User: What surface of the target does this antibody Fv cover? The target is the cation tolerance protein CutA from Candidatus Roizmanbacteria.

Target: MILIYITCQSVEQAKQIGRHLLEKRLCACVNIFDHMMPMYWWPPKEGKISEDSEVVLLIKTLEEKFDEIERQVKKLHTDSTPCIFSIKVDRVSKQYYEWIKGEIV

Starting design: VH: EVKLVESGGGLVQPGGSLKLSCATSGFRFDYYAMYWVRQNSEKRLEWVAFIDAIGRQTFYADIVKGRFTISRDNAKNTLYLQMSRLKSEDTAMYYCTRDNKRHYTRPSDNVQFADWGQGTLVTVSA VL: DIQMTQTTSSLSASLGDRVTISCRASQDIDGDLNWYQQKPDGTVKLLIFYASFLHSGVPSRFSGSGSGTDYSLTISNLEQEDIATYFCQQSYTGSPTFGGGTKLEIL

Backbone model:
Amino acid sequence: MILIYITCQSVEQAKQIGRHLLEKRLCACVNIFDHMMPMYWWPPKEGKISEDSEVVLLIKTLEEKFDEIERQVKKLHTDSTPCIFSIKVDRVSKQYYEWIKGEIV
Amino acid sequence: EVKLVESGGGLVQPGGSLKLSCATSGFRFDYYAMYWVRQNSEKRLEWVAFIDAIGRQTFYADIVKGRFTISRDNAKNTLYLQMSRLKSEDTAMYYCTRDNKRHYTRPSDNVQFADWGQGTLVTVSA
Amino acid sequence: DIQMTQTTSSLSASLGDRVTISCRASQDIDGDLNWYQQKPDGTVKLLIFYASFLHSGVPSRFSGSGSGTDYSLTISNLEQEDIATYFCQQSYTGSPTFGGGTKLEIL
């Protein structure tokens, strides 16, 4: 299984994306973490660090779902170049993994 | 709260020039691509121009290309449209609009005109 | 350019009614269609993006559907504030283009 890490501008957007992915059976669970503060370079090549208040959306799913999830997230996301990447899960409890597989098409 | 306030419209003769401004507030202006959209007397909406968040890439509708220049001043949170060699067909209500999406590097090909100003009227007649 | 057609230019309905406004693209746009509301005072708001997703703050009585070339906006339980002209706009490819609008009046 994998975790897909996504940053969103708001809880409302994270919920909209999360609900959409669940309804399409592309994942079994999402976790939404409010109150994340990214620090990053913006505008490009100007030497300025920007700070925002954002949200983390974690998606629990199978490795083969990444490409379709990325495609779906890009439709809804309010960033033109959204932060989307996966983390491979080394070990997962057997009963939890079976549940995940059972909810995903 | 996102606010977009257009100004600079008015009556101008054919062949004349006019510069529109859009004062913005309530958001980080240098995060967003901006657009001009116009509505003619027949109520048809037409995209006019695009500028990316940092003012380096611009695109224009074919009908205004070479006559109109979109620009921005990110220090003043202001969008501009310089219009030259105006024609009667350019008579319209001009709206300043903000993209729904933040642009970190490059603009999206697709647009969602999320926020609109009240418009400023440009009339081109003798 | 992709032409967007709203064949109904004007529509009348009563408070509490359910109405559907149609939009057709000259080619398949893969759901990349937005809906806008323009009030009589000229105020424009985004209602629906990517055919069916509500923009933030839009009441749930608004819904969008469709695929390919054919799309629709449905307004359930019409309210007085829904008096407006409704425009579709494609965001699939090339220059963004708008439909001609459908003016909604409430009897």

Reply: The heavy chain covers an aromatic patch at Tyr40 and Trp42 and acidic loops bearing Asp52, Glu54 and Asp79. The light chain lies against helices around Gln16 and Leu76. Every structure and binding outcome here is computed rather than measured.

Binder residues are marked heavy or light, and unmarked residues are the target's. Numbering is sequential along each chain, without an antibody scheme.

User: Heavy Tyr31 hydrogen-bonds to Tyr40 and Asp52 and leans on Trp42. Does heavy Y31R damage the interface?

Reply: No, predicted binding holds, and the starting design stays. Arginine keeps the Tyr40 bond and Trp42 contact, bonds to Ser50 and forms a salt bridge with Asp52, apparently an even trade.

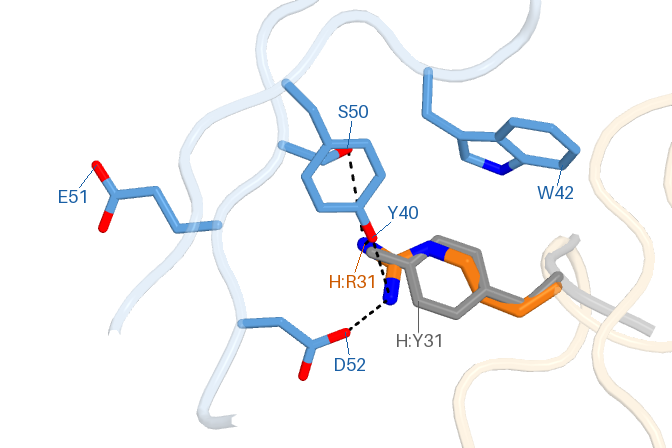
Heavy Y31R beside Tyr40, Trp42 and Asp52, with the old side chain gray, the new one orange and target residues blue. Throughout, dashed lines are the polar contacts of just the one model drawn; the text counts only contacts that most of the models share.

User: Light Phe49 and light Phe53 rest against Leu76, the latter also against His20. How does light F49M with light F53L compare in affinity?

Reply: This candidate is predicted to fall short and is dropped. Methionine only grazes Leu76, while leucine meets Lys75 and Leu76 but loses His20. The rings may cover these helices better, though neither swap is isolated.

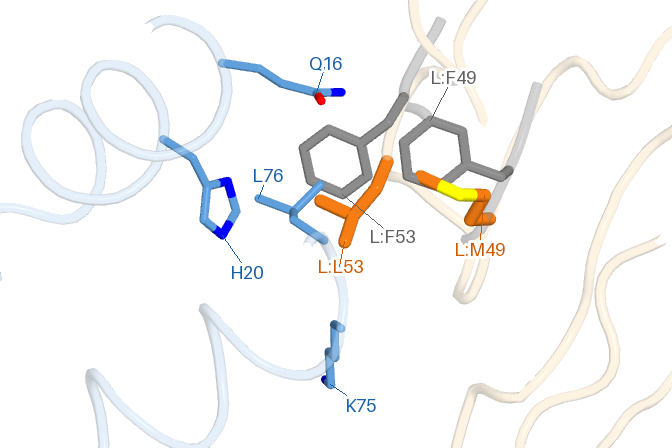
Light F49M and F53L near His20, Lys75 and Leu76.

User: Would heavy Y31H, replacing the tyrosine bonded to Tyr40 and Asp52, tighten or loosen the grip?

Reply: Neither, by prediction, so tyrosine stays. Histidine retains the Tyr40 bond and Trp42 contact without reaching Asp52, which suggests that link is dispensable.

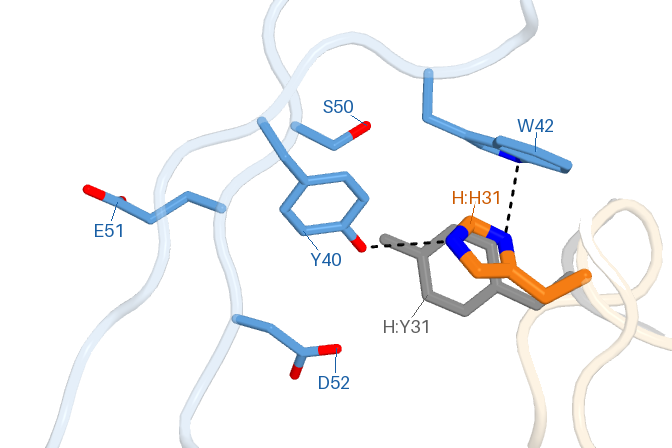
Heavy Y31H beside Tyr40, Trp42 and Asp52.

User: Heavy Asn100 brushes Thr78, and light Ser56 hydrogen-bonds to Glu12. True or false: heavy N100Y with light S56F changes binding very little.

Reply: True, as modelled, and neither is kept. Tyrosine settles against Thr78, and phenylalanine against Glu12, Gln13 and Gln16. The added contact may just offset the lost hydrogen bond.

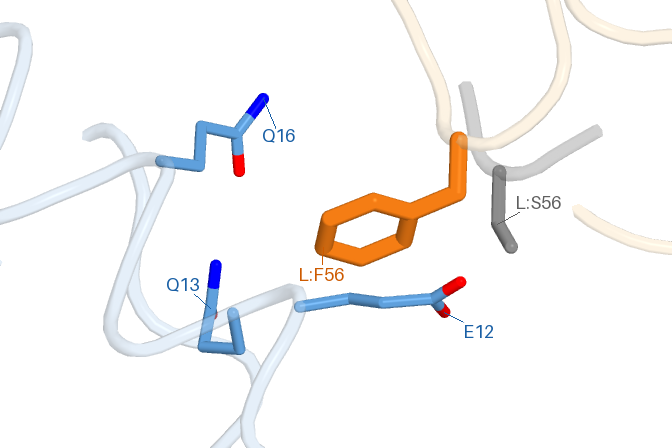
Light S56F near Glu12, Gln13 and Gln16.

User: Heavy Tyr32 skims Gln9. Could you check whether heavy Y32F gives the target a stronger partner?

Reply: The prediction is an equivalent partner, so the design is unchanged. Phenylalanine makes no lasting contact, and the missing hydroxyl probably contributes little.

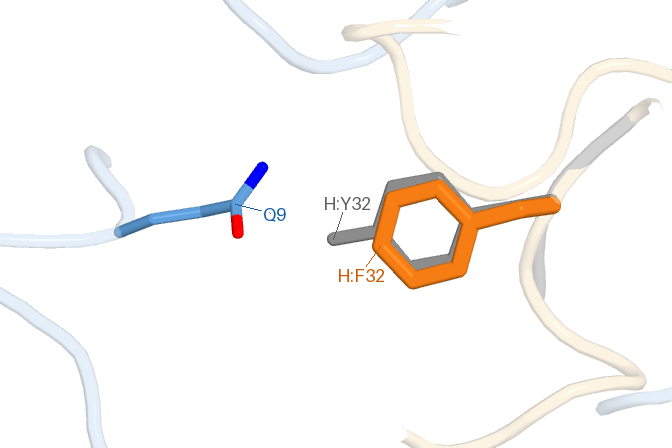
Heavy Y32F near Gln9.

User: Heavy Arg102 forms salt bridges with Asp52, Glu54 and Asp79, meets Gln9, and bonds through its backbone to Thr78 and Ser80. Light Phe49 touches Leu76, and light Ser56 bonds to Glu12. Do heavy R102D, light F49Y and light S56A damage the interface?

Reply: Yes, predicted binding suffers greatly, and all are discarded. The candidate cannot be placed reliably, so its contacts are unknown. Repulsion between aspartate and the acidic cluster is plausible, but the light swaps may contribute.

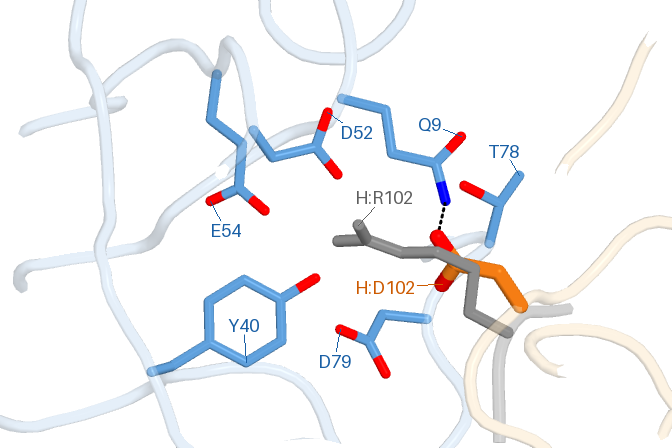
Heavy R102D with Asp52, Glu54 and Asp79.

User: Heavy Tyr104 lies against Trp42. How does heavy Y104T compare with the best design so far?

Reply: It outperforms that design in predicted affinity and is carried forward. Threonine gives up Trp42 and hydrogen-bonds to Ser80 through both side chain and backbone. A small polar residue may let this loop, CDR-H3, sit more comfortably.

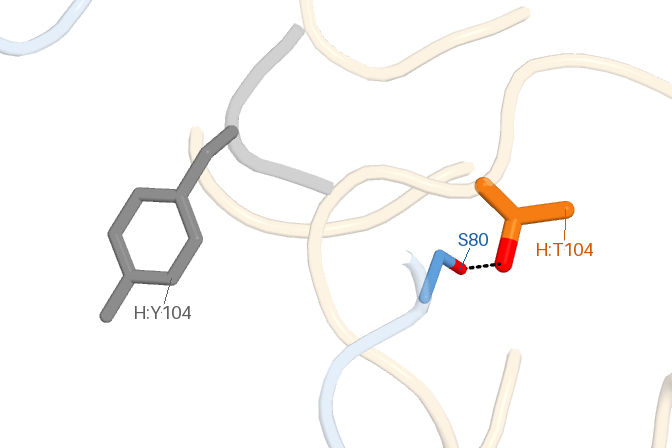
Heavy Y104T near Ser80, with the old binder laid onto the new pose.

User: Heavy Tyr31 contacts Tyr40, Trp42 and Asp52, heavy Arg102 bridges the acidic cluster, and light Phe49 now grazes Gln16 and Leu76. Would heavy Y31R, heavy R102W and light F49N tighten or loosen the grip?

Reply: Loosen it sharply, by prediction, so none is kept. No dependable arrangement emerges. Since heavy Y31R alone is tolerated in the starting design, I suspect the neutral, bulky tryptophan among the acids, without clearing light F49N.

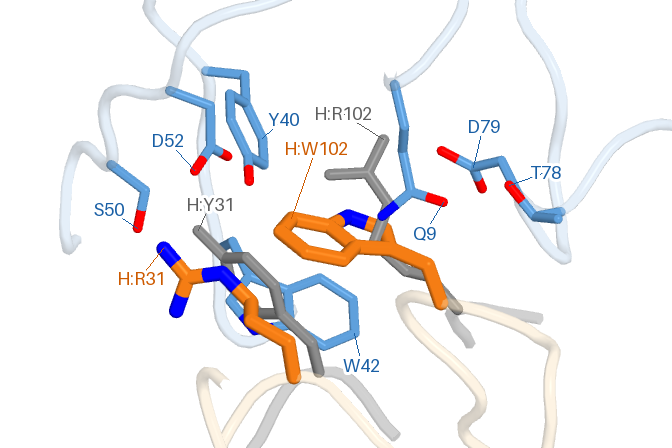
Heavy R102W and Y31R with Tyr40, Trp42, Asp52 and Asp79.

User: Heavy Asp30 bonds through its backbone to Trp42, heavy Asn100 brushes Thr78, and heavy His103 now rests on Trp42. True or false: heavy D30N, N100R and H103F together change binding very little.

Reply: False; predicted binding improves greatly, making this the best design so far. Asparagine and phenylalanine preserve the Trp42 contacts, and arginine bonds to the Leu76 backbone. Heavy Lys101 gains contact with Asp79, although some backbone bonds involving His77 and Ser80 disappear. Removing an acid and adding a base may suit this acidic surface, but no single swap can take the credit.

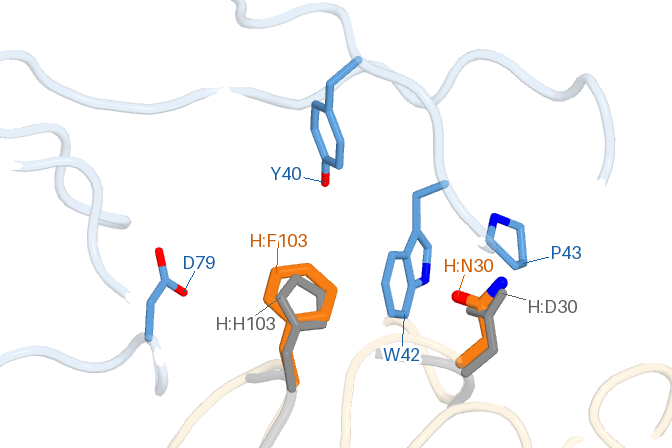
Heavy H103F and D30N near Tyr40, Trp42 and Asp79.

User: Neither heavy Thr105 nor light Gly94 steadily touches the target. Does heavy T105L with light G94V make a stronger partner?

Reply: Yes, a stronger one as computed, and both carry forward. Leucine reaches Trp42, while valine has no steady contact. Heavy Tyr31 leaves Asp52 and joins heavy Phe103 against Tyr40, and heavy Ala53 meets Trp42. Fuller hydrophobic cover of the aromatic patch could explain the gain, though valine might act indirectly.

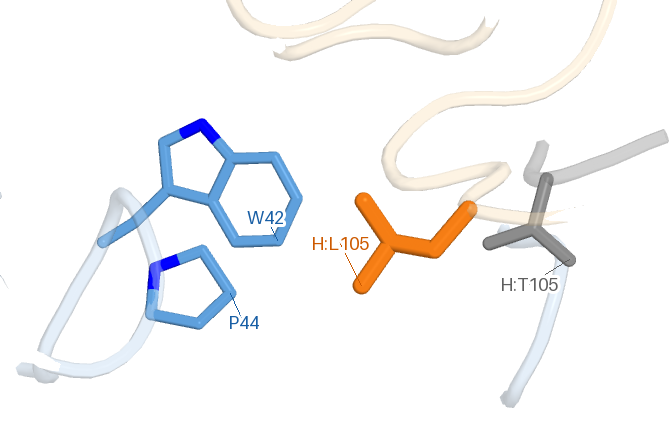
Heavy T105L near Trp42 and Pro44.

User: Heavy Lys101 lies along Thr78, Asp79 and Ser80. Can you tell me whether heavy K101S damages the interface?

Reply: Yes, binding is expected to suffer, so lysine stays. Serine touches only Ser80. Lysine's length, and perhaps its charge near Asp79, seem useful.

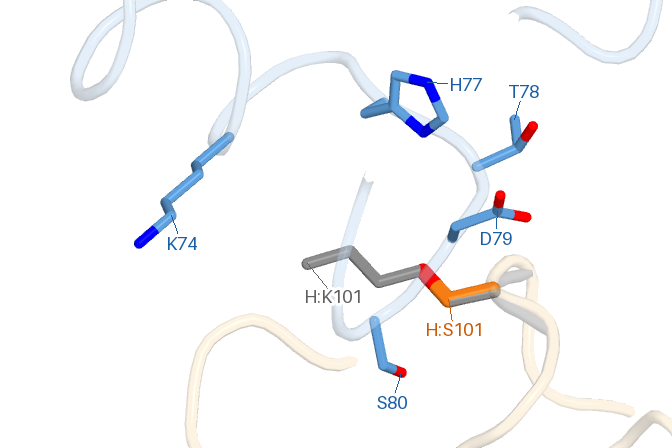
Heavy K101S beside Thr78, Asp79 and Ser80.

User: Heavy Phe103 touches Tyr40, Trp42 and Asp79. How does the reversal, heavy F103H, compare in affinity?

Reply: It closely matches the best design so far in prediction, and phenylalanine stays. Histidine touches both rings, hydrogen-bonds to Tyr40 and bonds through its backbone to Ser80, while heavy Tyr31 regains Asp52. Either ring seems adequate, hinting that the earlier large gain owes more to heavy D30N, heavy N100R or both.

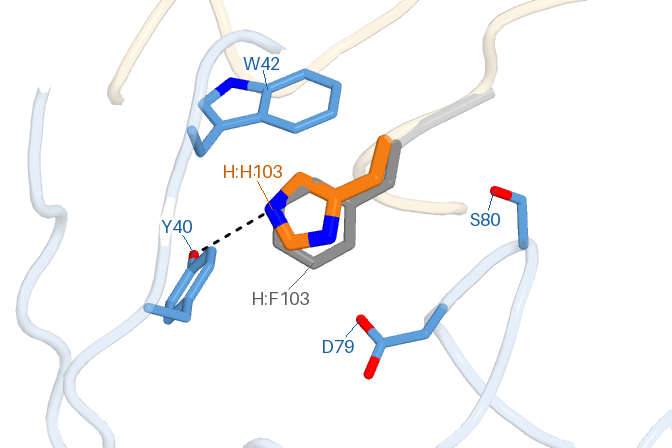
Heavy F103H near Tyr40, Trp42 and Ser80.

User: Heavy Arg102 pairs with the acids, and the backbone of light Leu54 bonds to Gln16. Would heavy R102A with light L54M tighten or loosen the grip?

Reply: The modelled grip loosens greatly, and both are dropped. Alanine keeps backbone bonds to Thr78 and Ser80 but cannot form salt bridges, and methionine only skims Gln16. Lost charge pairing is the likeliest cause, though the swaps are not separated.

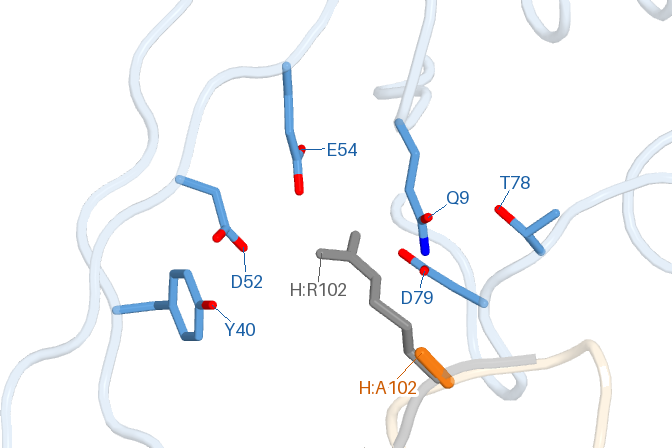
Heavy R102A near Asp52, Glu54 and Asp79.

User: Heavy Tyr31, heavy Phe103 and heavy Leu105 surround Trp42, and the first two also touch Tyr40. True or false: heavy Y31N, F103L and L105K together change binding very little.

Reply: False; predicted binding deteriorates badly, and the candidate is set aside. Asparagine scarcely reaches either ring, the new leucine keeps Trp42 but loses Tyr40, and lysine finds no stable partner. Heavy Asn110 also loses its bonds to the Lys74 and Lys75 backbones. Uncovering the aromatic patch probably outweighs new hydrogen bonds elsewhere.

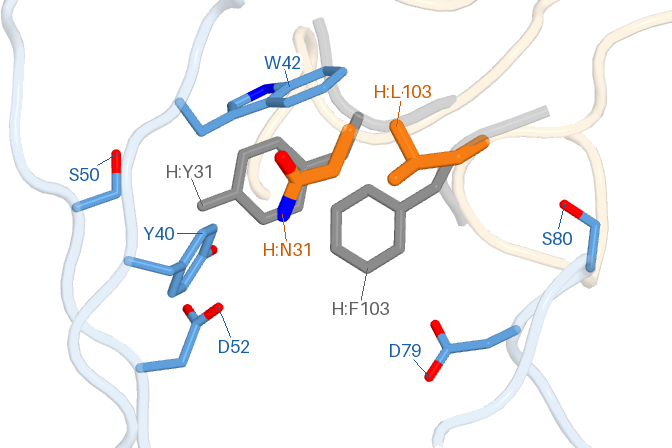
Heavy F103L and Y31N near Tyr40, Trp42 and Ser80.

User: Light Tyr50 leans on Lys75, light Leu54 bonds to Gln16, and light Ser56 to Glu12. Do light Y50I, L54F and S56T make a stronger partner?

Reply: No, an equivalent one by prediction, so none is adopted. Isoleucine grazes Lys75, phenylalanine keeps the backbone bond to Gln16, and threonine touches Glu12 without bonding. Light Asp30 gains a salt bridge and a backbone bond with Lys75, perhaps compensating.

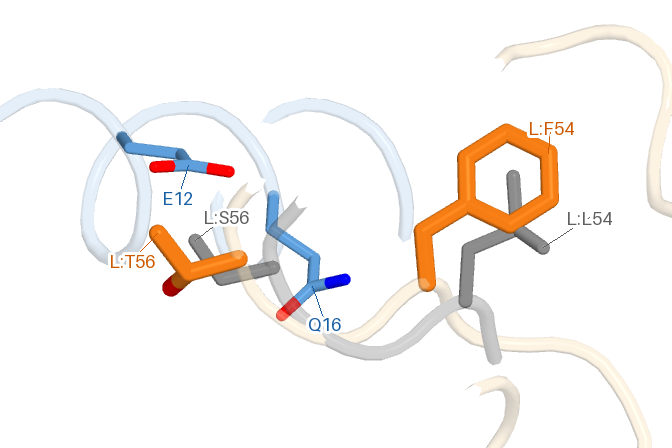
Light L54F and S56T near Glu12 and Gln16.

User: Does heavy F103Y, adding a hydroxyl to the ring against Tyr40, Trp42 and Asp79, damage the interface?

Reply: No, computed binding holds, and phenylalanine remains. Tyrosine keeps those contacts and hydrogen-bonds to Tyr40, while heavy Tyr31 loses its packing there and heavy Asn110 its Lys75 bond. As with histidine, the extra bond seems to bring no net benefit.

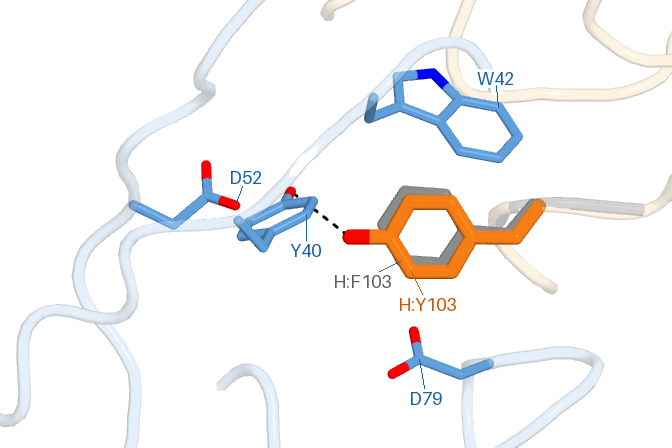
Heavy F103Y near Tyr40, Trp42 and Asp79.

User: Heavy Ile54 touches Trp42 and Pro44, heavy Arg102 bridges the acids, and light Tyr50 meets Lys75. How does a candidate with heavy I54F, heavy R102Q and light Y50W compare?

Reply: It falls far short in predicted affinity and is dropped. Phenylalanine adds Pro43, and tryptophan adds Gln72 and Leu76. Glutamine keeps the backbone bonds but loses the salt bridges, and some neighboring contacts with Tyr40 and Trp42 vanish. Extra bulk elsewhere apparently cannot make up for these losses.

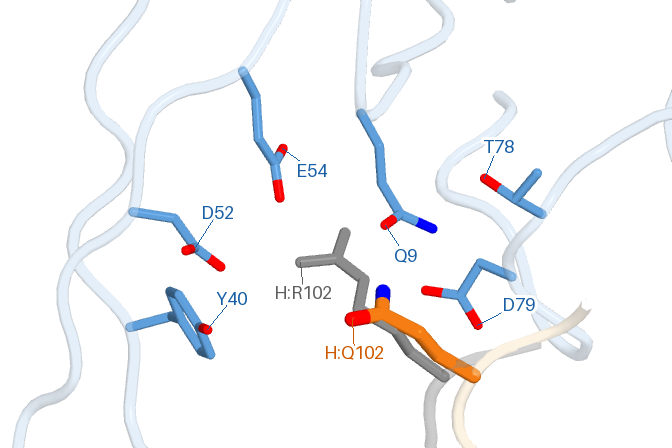
Heavy R102Q near Asp52, Glu54 and Asp79.

User: Which design comes out best overall?

Reply: The one carrying heavy D30N, N100R, H103F, Y104T and T105L with light G94V. It is predicted to bind far better than the start, with a confidently modelled interface.

Final design: VH: EVKLVESGGGLVQPGGSLKLSCATSGFRFNYYAMYWVRQNSEKRLEWVAFIDAIGRQTFYADIVKGRFTISRDNAKNTLYLQMSRLKSEDTAMYYCTRDRKRFTLRPSDNVQFADWGQGTLVTVSA VL: DIQMTQTTSSLSASLGDRVTISCRASQDIDGDLNWYQQKPDGTVKLLIFYASFLHSGVPSRFSGSGSGTDYSLTISNLEQEDIATYFCQQSYTVSPTFGGGTKLEIL

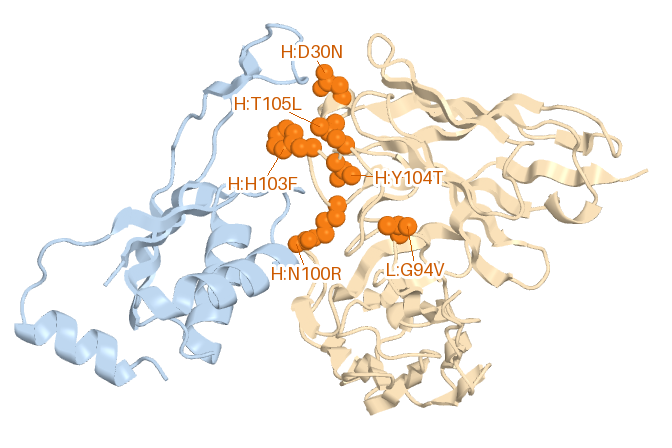
The whole final complex, with the target pale blue, the binder pale orange and side chains that differ from the start as orange spheres.

User: What does this target want from a binder?

Reply: The predictions favor positive charge at the acidic loops. Heavy Arg102 pairs with Asp52, Glu54 and Asp79, and every candidate replacing it fares far worse, although each carries other swaps too. Heavy position 101 prefers long, basic lysine to serine, and heavy Arg100 and heavy Asn30 belong to a strongly favored combination.

They also favor hydrophobic cover for Tyr40 and Trp42: a ring at heavy 103, where phenylalanine, histidine and tyrosine all serve, and probably leucine at heavy 105. Heavy 31 accepts tyrosine, histidine or arginine, each able to bond to Tyr40 and touch Trp42. Heavy 104 does better with a small threonine bonded to Ser80 than with tyrosine.

At the helices, the predictions favor keeping light Phe49 and light Phe53 against Leu76, while light 50, 54 and 56 appear more tolerant. Avoid neutralizing or reversing the charge at heavy 102, trimming heavy 101 to serine, or thinning the cover on the aromatic patch, and do not assume that an added contact improves predicted binding.